The target is the transposase IS200-like domain-containing protein from Bacillales.

Target sequence: MTRRREFNPDSYYHVIMRGNNRQPIFSTKEDMNELKRAFLYTHKRYPFTILAWCFMTNHYHILIKPKEDSLSKIMSMVNRRYSYSYSKRFNHVGRIYQRRFFAKEIASAHGLLVVSSYIHRNPIQTSTPLVTRLAHYPYSSFPYYWNEDLPAPPFLDRSFLSTLMPFPHEKTNASYCQYCLKYRQKVEEDMKTEELETPEM

Starting minibinder sequence: MTFLELLEKLFPDFGLANSRVVDLDDDDEDLSEEEIFRAFVRFNPDFVEDDPRAKALVKAYAEKHGITGYEEE

Co-folded model of the target and the binder:
Amino acid sequence: MTRRREFNPDSYYHVIMRGNNRQPIFSTKEDMNELKRAFLYTHKRYPFTILAWCFMTNHYHILIKPKEDSLSKIMSMVNRRYSYSYSKRFNHVGRIYQRRFFAKEIASAHGLLVVSSYIHRNPIQTSTPLVTRLAHYPYSSFPYYWNEDLPAPPFLDRSFLSTLMPFPHEKTNASYCQYCLKYRQKVEEDMKTEELETPEM
Amino acid sequence: MTFLELLEKLFPDFGLANSRVVDLDDDDEDLSEEEIFRAFVRFNPDFVEDDPRAKALVKAYAEKHGITGYEEE
């Protein structure tokens, strides 16, 4: 039995999964739907909660609370099911993911707002933007925050992030979506005023 | 100061000091500072390429510690 590092089941983690050698994880729109199906399948076994996700061509981000189960077991099942589906559809031999994933514990309400906005903004913040409007990118959780009538997957909790909105902002999904729409602009302004530090050498 | 601690100063809200690289097969081993550096660059290229402070930190850290070949991973 290999030793595993424990994850706190009550914490949220920003998880990043990436394809091998910058190769695409998703070759078609159906591939992104298949990953969503892998999360749905896995959710029947593990009662995790996701606050935000974004599926990009060669990587994906999620903001996830593993609850009662190891994050590693959740990610392993999701990725194994997706990889199997991909291999069958494209007669692919070999690994499509890195063997490892990157995970960061997000311990504060402000951090959850910042990180979820970063995840949701990914389609417009790359060097080659995928869309011009966040609500139009169907392979993220942002459309579900934007339109509360859109039926959400059972693993999405789209009600928690809005409760974290600080005064004087309303605690609504509309307010949260406006925060996401303006987040890049605010971060860029903050970066312009900060001095670069040389790493300690 | 570790690479992740330096990054945490640049991006305090992203939980970077608490970052982990996790094996999908639950084979979790302690990583060296160089392995952590390489994993960050591999998994977070948007941070590195899109933020001049992160880009400068990555370059300076790699030069100080003799790390090469990380841009091709």

All structures and the effects of all sequence changes were computed predictions, not measurements.

## Mutant 1: V22→I

V22, in the binder's strand, rested against target F7 and F101 and shared a backbone hydrogen bond with F101. Given V22→I, the binder was predicted to bind the target about as well as before, so the starting design remained the running best.

I22 kept the same contacts, and binder L24 picked up target N79. The site seemed to accept a slightly larger β-branched side chain without rewarding it.

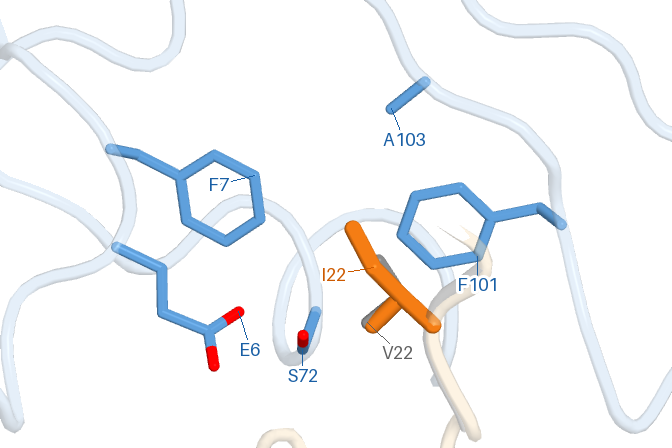
V22→I near target F7 and F101, with the old side chain gray, the new one orange and target residues blue. Each close-up shows one of several predicted models, with close polar atoms joined by dashes; some don't hold up in repeat predictions, and the text doesn't count them.

## Mutant 2: D13→K and R42→G

Binder loop residue D13 lay against target V114. R42, in the binder's second helix, touched target Q98 and hydrogen bonded through its backbone to target R18. The double mutant was expected to bind less avidly than the running best and was dropped.

It could not be placed reliably on the target, leaving its contacts unknown. The charge reversal might have been unwelcome, or glycine might have loosened the helix, but the two effects could not be separated.

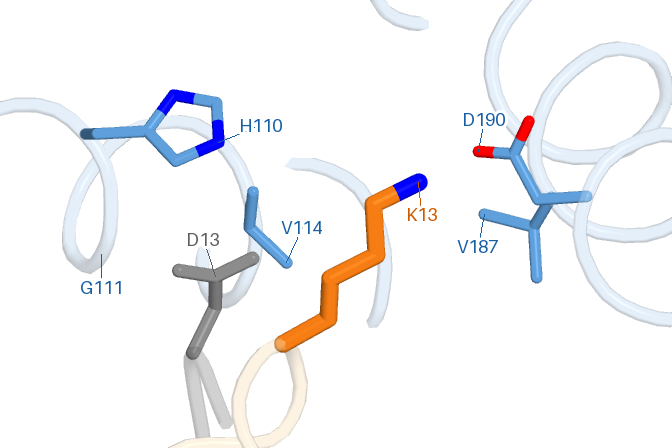
D13→K overlaid on the earlier design's pose, near target H110, G111 and V114.

## Mutant 3: Y61→F

Y61, in the binder's fourth helix, only grazed target P199. Y61→F had an essentially neutral influence on predicted binding and was not kept.

F61 made no consistent target contact, and binder R53 lost its contact with target L196. The tyrosine hydroxyl appeared dispensable in this design.

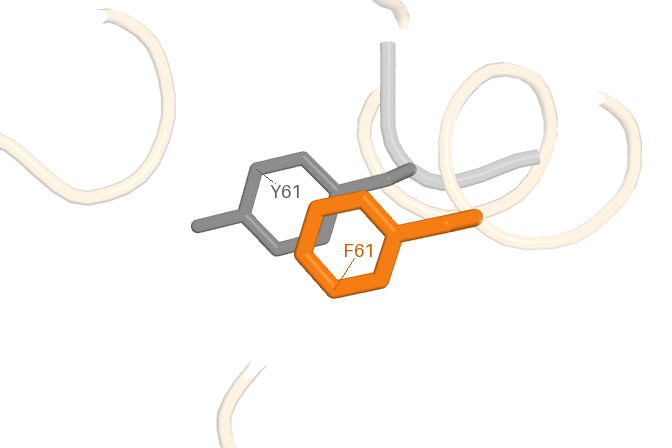
Y61→F, with no target residue close enough to be drawn.

## Mutant 4: G15→A

G15 sat in a binder loop, just brushing target K104, E105 and I106. The G15→A mutant's computed affinity was far lower than that of the running best, so glycine stayed.

No dependable bound structure emerged. Glycine fits tight spaces and adopts backbone angles that other residues resist, so even one added methyl group may have crowded the target or distorted the loop.

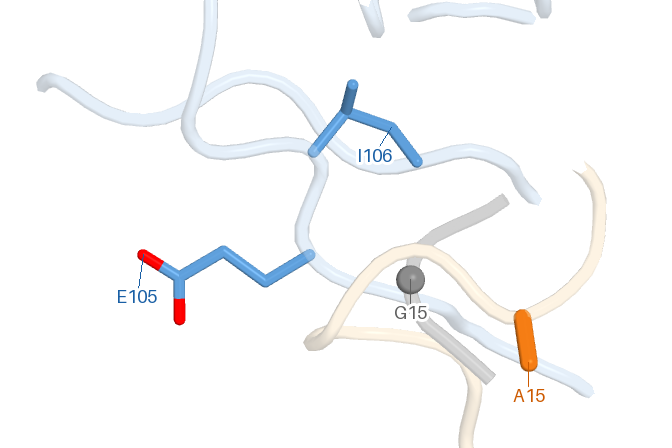
G15→A overlaid on the earlier design's pose, beside target E105 and I106.

## Mutant 5: R20→D

R20, in the binder's strand, lay along target R5 and F7, hydrogen bonded to the backbone of E6 and paired backbone to backbone with A103. Predicted affinity with R20→D was severely compromised, and the substitution was discarded.

The mutant's position on the target was uncertain. Aspartate probably lacked the reach to replace arginine's packing, and its low preference for strands may have disturbed the backbone pairing.

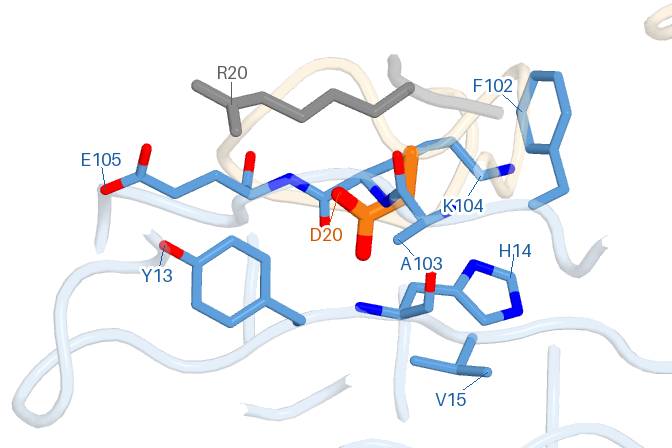
R20→D overlaid on the earlier design's pose, near target F102, A103 and K104.

## Mutant 6: D13→Y

This time binder D13, the loop residue touching target V114, changed alone. With D13→Y, the binder was predicted to bind much worse, and the running best was unchanged.

There was no trustworthy complex from which to read new contacts. The ring may have been too bulky, or the loop may have needed its negative charge. Both ideas fit the earlier lysine mutant too, although that one carried a second substitution.

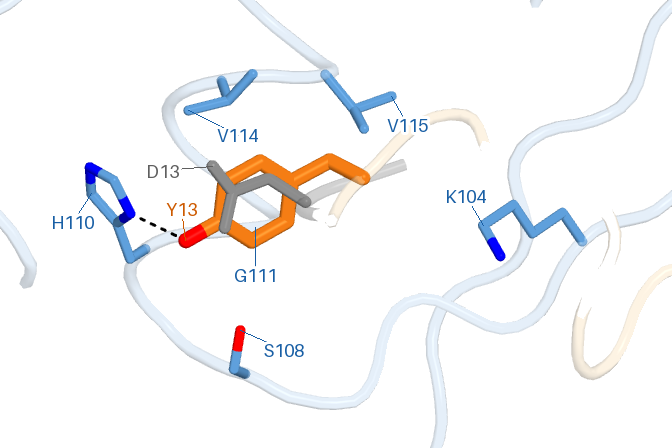
D13→Y with target H110, G111, V114 and V115.

## Mutant 7: S19→L and V22→W

Binder S19, just before the strand, touched target F102, while binder V22 met target F7 and F101. This mutant was expected to bind far less avidly than the running best, and neither substitution was retained.

Its binding arrangement was unresolved. Two enlarged side chains could plausibly have pushed the paired binder and target strands apart, though either alone might have been responsible.

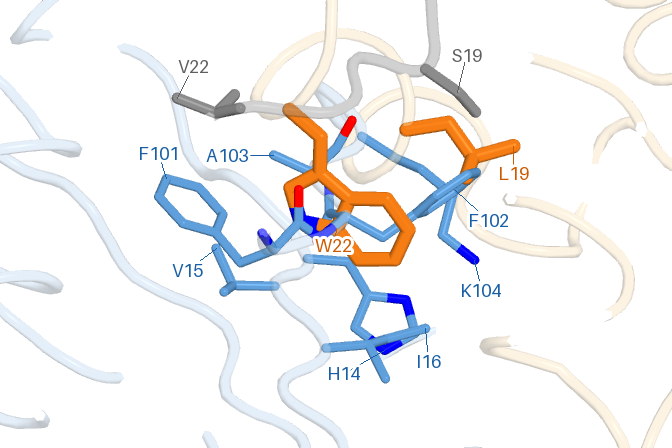
S19→L and V22→W overlaid on the earlier design's pose, along target F101, F102, A103 and K104.

## Mutant 8: D51→F

D51, in the loop after the binder's third helix, touched target M191. D51→F strongly favored predicted binding, and this mutant became the running best.

F51 settled against target Y118 and V187. Elsewhere, binder D46 gained a hydrogen bond to target H59, and binder R53 lost contact with target L196. The likely explanation was that an aromatic ring suited this largely nonpolar patch much better than a carboxylate, which is costly to remove from water.

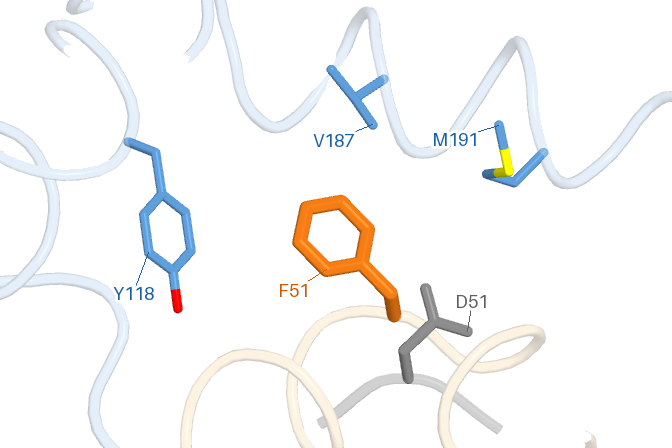
D51→F among target Y118, V187 and M191.

## Mutant 9: V22→M

In the binder now carrying F51, V22 still contacted target F7 and F101. The modelled affinity of the V22→M mutant was lower than that of the running best, so valine stayed.

M22 kept both contacts and the backbone bond to F101, and the backbone of binder D23 gained a hydrogen bond to target S72. The contacts therefore did not explain the decline. A preference for compact, β-branched residues in this strand would fit the isoleucine, methionine and tryptophan-containing mutants alike.

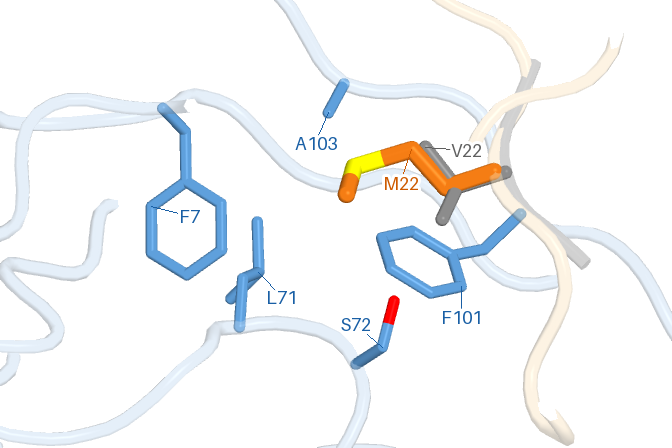
V22→M near target F7, S72 and F101.

## Mutant 10: R20→L and D46→S

Binder R20 lay against target F7 and the like-charged R5, hydrogen bonding to the backbones of R5 and A103. D46, in the binder's third helix, hydrogen bonded to target H59. Predicted affinity for the pair was greatly reduced, and both substitutions were dropped.

The mutant had no reliable placement. Losing the polar interactions at either site could have mattered. The R20→D result made position 20 a reasonable suspect without clearing D46→S.

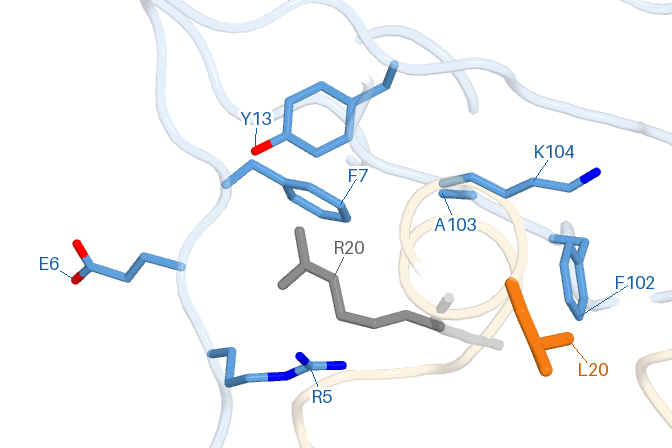
R20→L overlaid on the earlier design's pose, near target R5, F7 and A103.

## Mutant 11: E73→Q

E73, the binder's C-terminal residue, hydrogen bonded through its backbone to target R22. Given E73→Q, the binder was expected to bind much as before, and the running best stood.

Q73 only skimmed R22, and binder R20 lost its packing and hydrogen bond with target R5. Neither those contacts nor the side chain's charge seemed decisive.

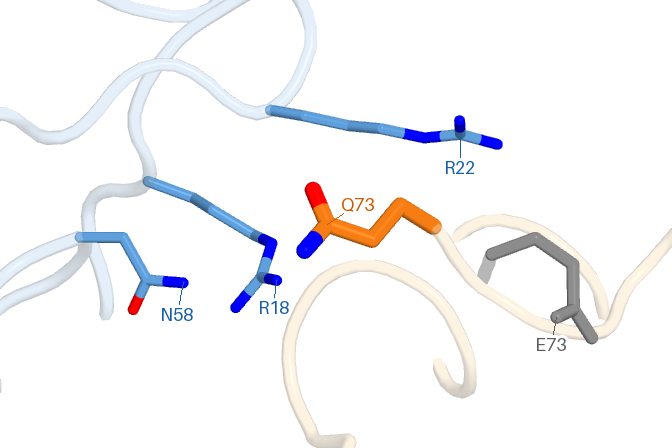
E73→Q near target R18, R22 and N58, with the old binder overlaid on the new pose.

## Mutant 12: Y61→R

In the running best, binder Y61 rested against target M201. Y61→R strongly disfavored binding in the prediction and was rejected.

No convincing complex was obtained. Since phenylalanine had been tolerated in the starting design, the aromatic ring may have been what counted, either against the target or within the binder's own fold.

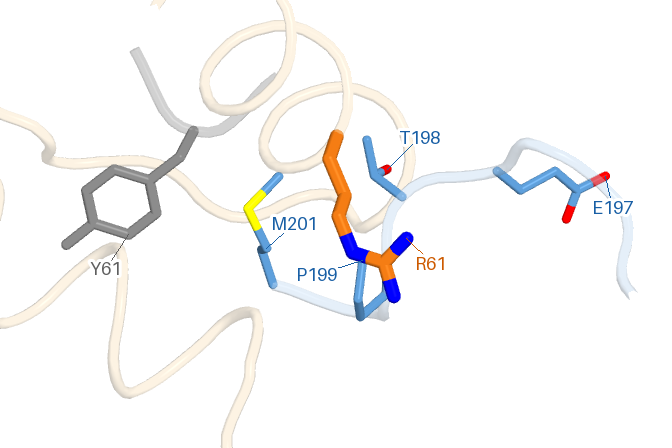
Y61→R overlaid on the earlier design's pose, near target P199 and M201.

## Mutant 13: E73→N

Binder E73, with its backbone hydrogen bond to target R22, was exchanged here for a shorter amide. The E73→N mutant's computed affinity was about the same as that of the running best, so it was not adopted.

Like glutamine, N73 made only glancing contact with R22, again suggesting that the chain end contributed little.

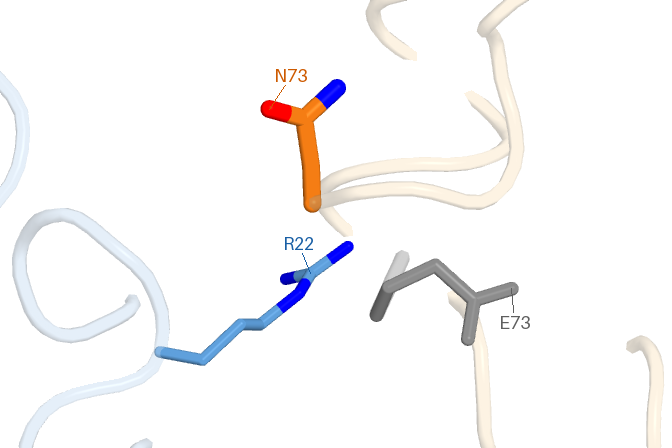
E73→N beside target R22, with the old binder overlaid on the new pose.

## Mutant 14: D50→Q

D50, in the binder's third helix, was only in marginal contact with target Y118, Q125, R184 and E188. The D50→Q mutant was predicted to bind more avidly than the running best and replaced it, carrying both Q50 and F51.

Q50 packed against target Y118 and Q125 and hydrogen bonded to N122. Binder R42 came up against target R18 despite their like charges, while target M201 lost its contact with binder L6 and its hydrogen bond with binder K64. Glutamine's extra length and neutral amide probably let it engage a target helix that aspartate had hardly reached.

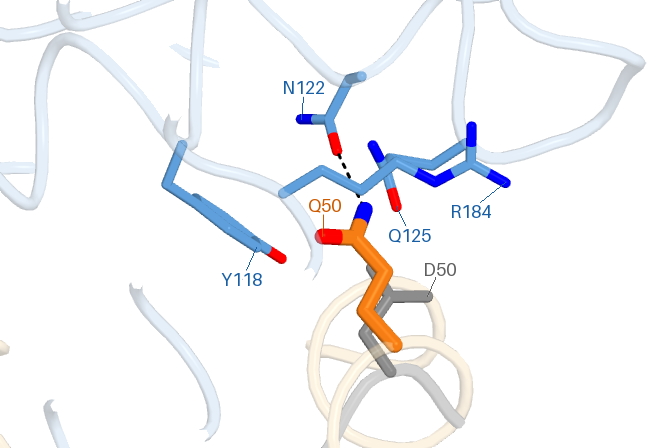
D50→Q with target Y118, N122, Q125 and R184.

## Mutant 15: E73→Q alongside Q50

In the new running best, binder E73 formed a salt bridge with target R18. Predicted affinity with E73→Q was essentially unaltered, so glutamate remained.

Q73 gave up the salt bridge and made a backbone hydrogen bond to target R22, while binder D27 gained a hydrogen bond to the backbone of target R5. The salt bridge was apparently either worth little or offset by these bonds.

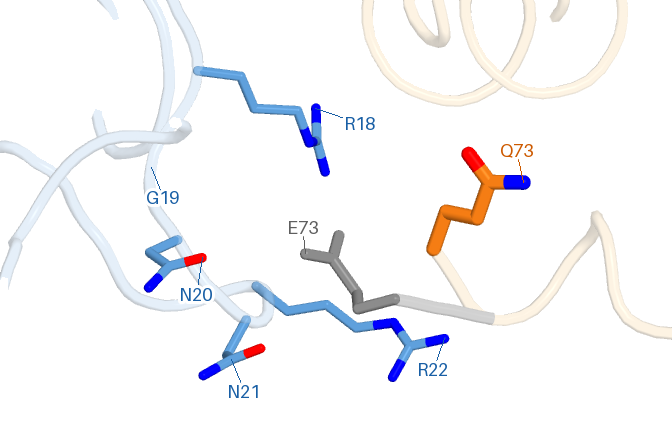
E73→Q near target R18, N20 and R22.

## Mutant 16: L16→F and S19→A

In the loop leading into the binder's strand, L16 touched target K104 and S19 touched target F102. Together, L16→F and S19→A favored predicted binding, and both entered the running best.

F16 stayed against K104, and A19 contacted both F102 and K104. Target K104 also gained a hydrogen bond to the backbone of binder F14 and lost one to binder N44. Farther away, binder L6 and F51 regained contact with target M201 and V187, respectively. A flat ring and a small methyl group may have fitted more snugly around the lysine's aliphatic stem, but neither substitution was tested alone.

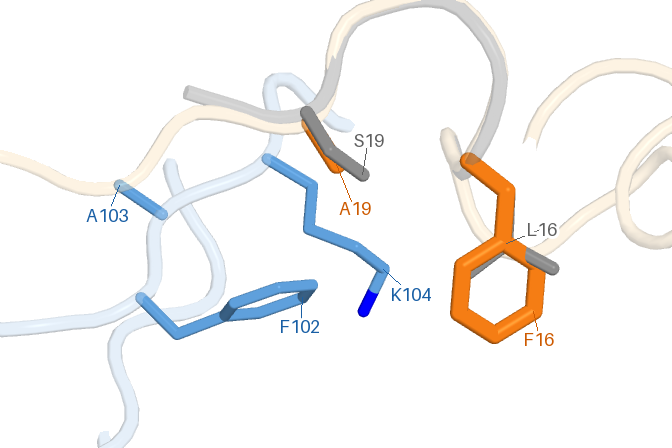
L16→F and S19→A beside target F102, A103 and K104.

## The best design and what the predictions favored

The best design overall combined L16→F, S19→A, D50→Q and D51→F, and was predicted to bind far better than the starting design.

Final sequence: MTFLELLEKLFPDFGFANARVVDLDDDDEDLSEEEIFRAFVRFNPDFVEQFPRAKALVKAYAEKHGITGYEEE

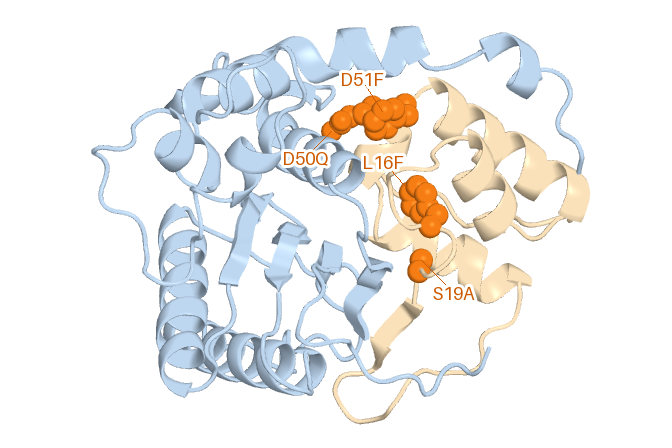
The whole final complex, with the target pale blue, the binder pale orange and side chains that differ from the start as orange spheres.

The predictions favored a binder whose residues 20 to 24 paired with the backbone of target R99, F101 and A103. Arginine was preferred at binder position 20 and valine or isoleucine at 22, both against target F7. Binder L24 and F43 made broad contacts around target F101, and binder F14 covered target V114, V115 and Y118, although none of these three was varied.

Around target Y118, the predictions favored an aromatic ring at binder position 51, which also reached target V187 and M191, and glutamine at 50 to hydrogen bond with target N122. In the binder loop running past target V114 and K104, they favored aspartate at 13, glycine at 15, and phenylalanine at 16 paired with alanine at 19. Binder position 61 appeared to need an aromatic ring, whereas 73 accepted an acid or an amide.

The substitutions to avoid, by these predictions, were tyrosine at 13, alanine at 15, aspartate at 20, methionine at 22 and arginine at 61. Enlarging 19 and 22 together was also disfavored, as were D13→K with R42→G and R20→L with D46→S.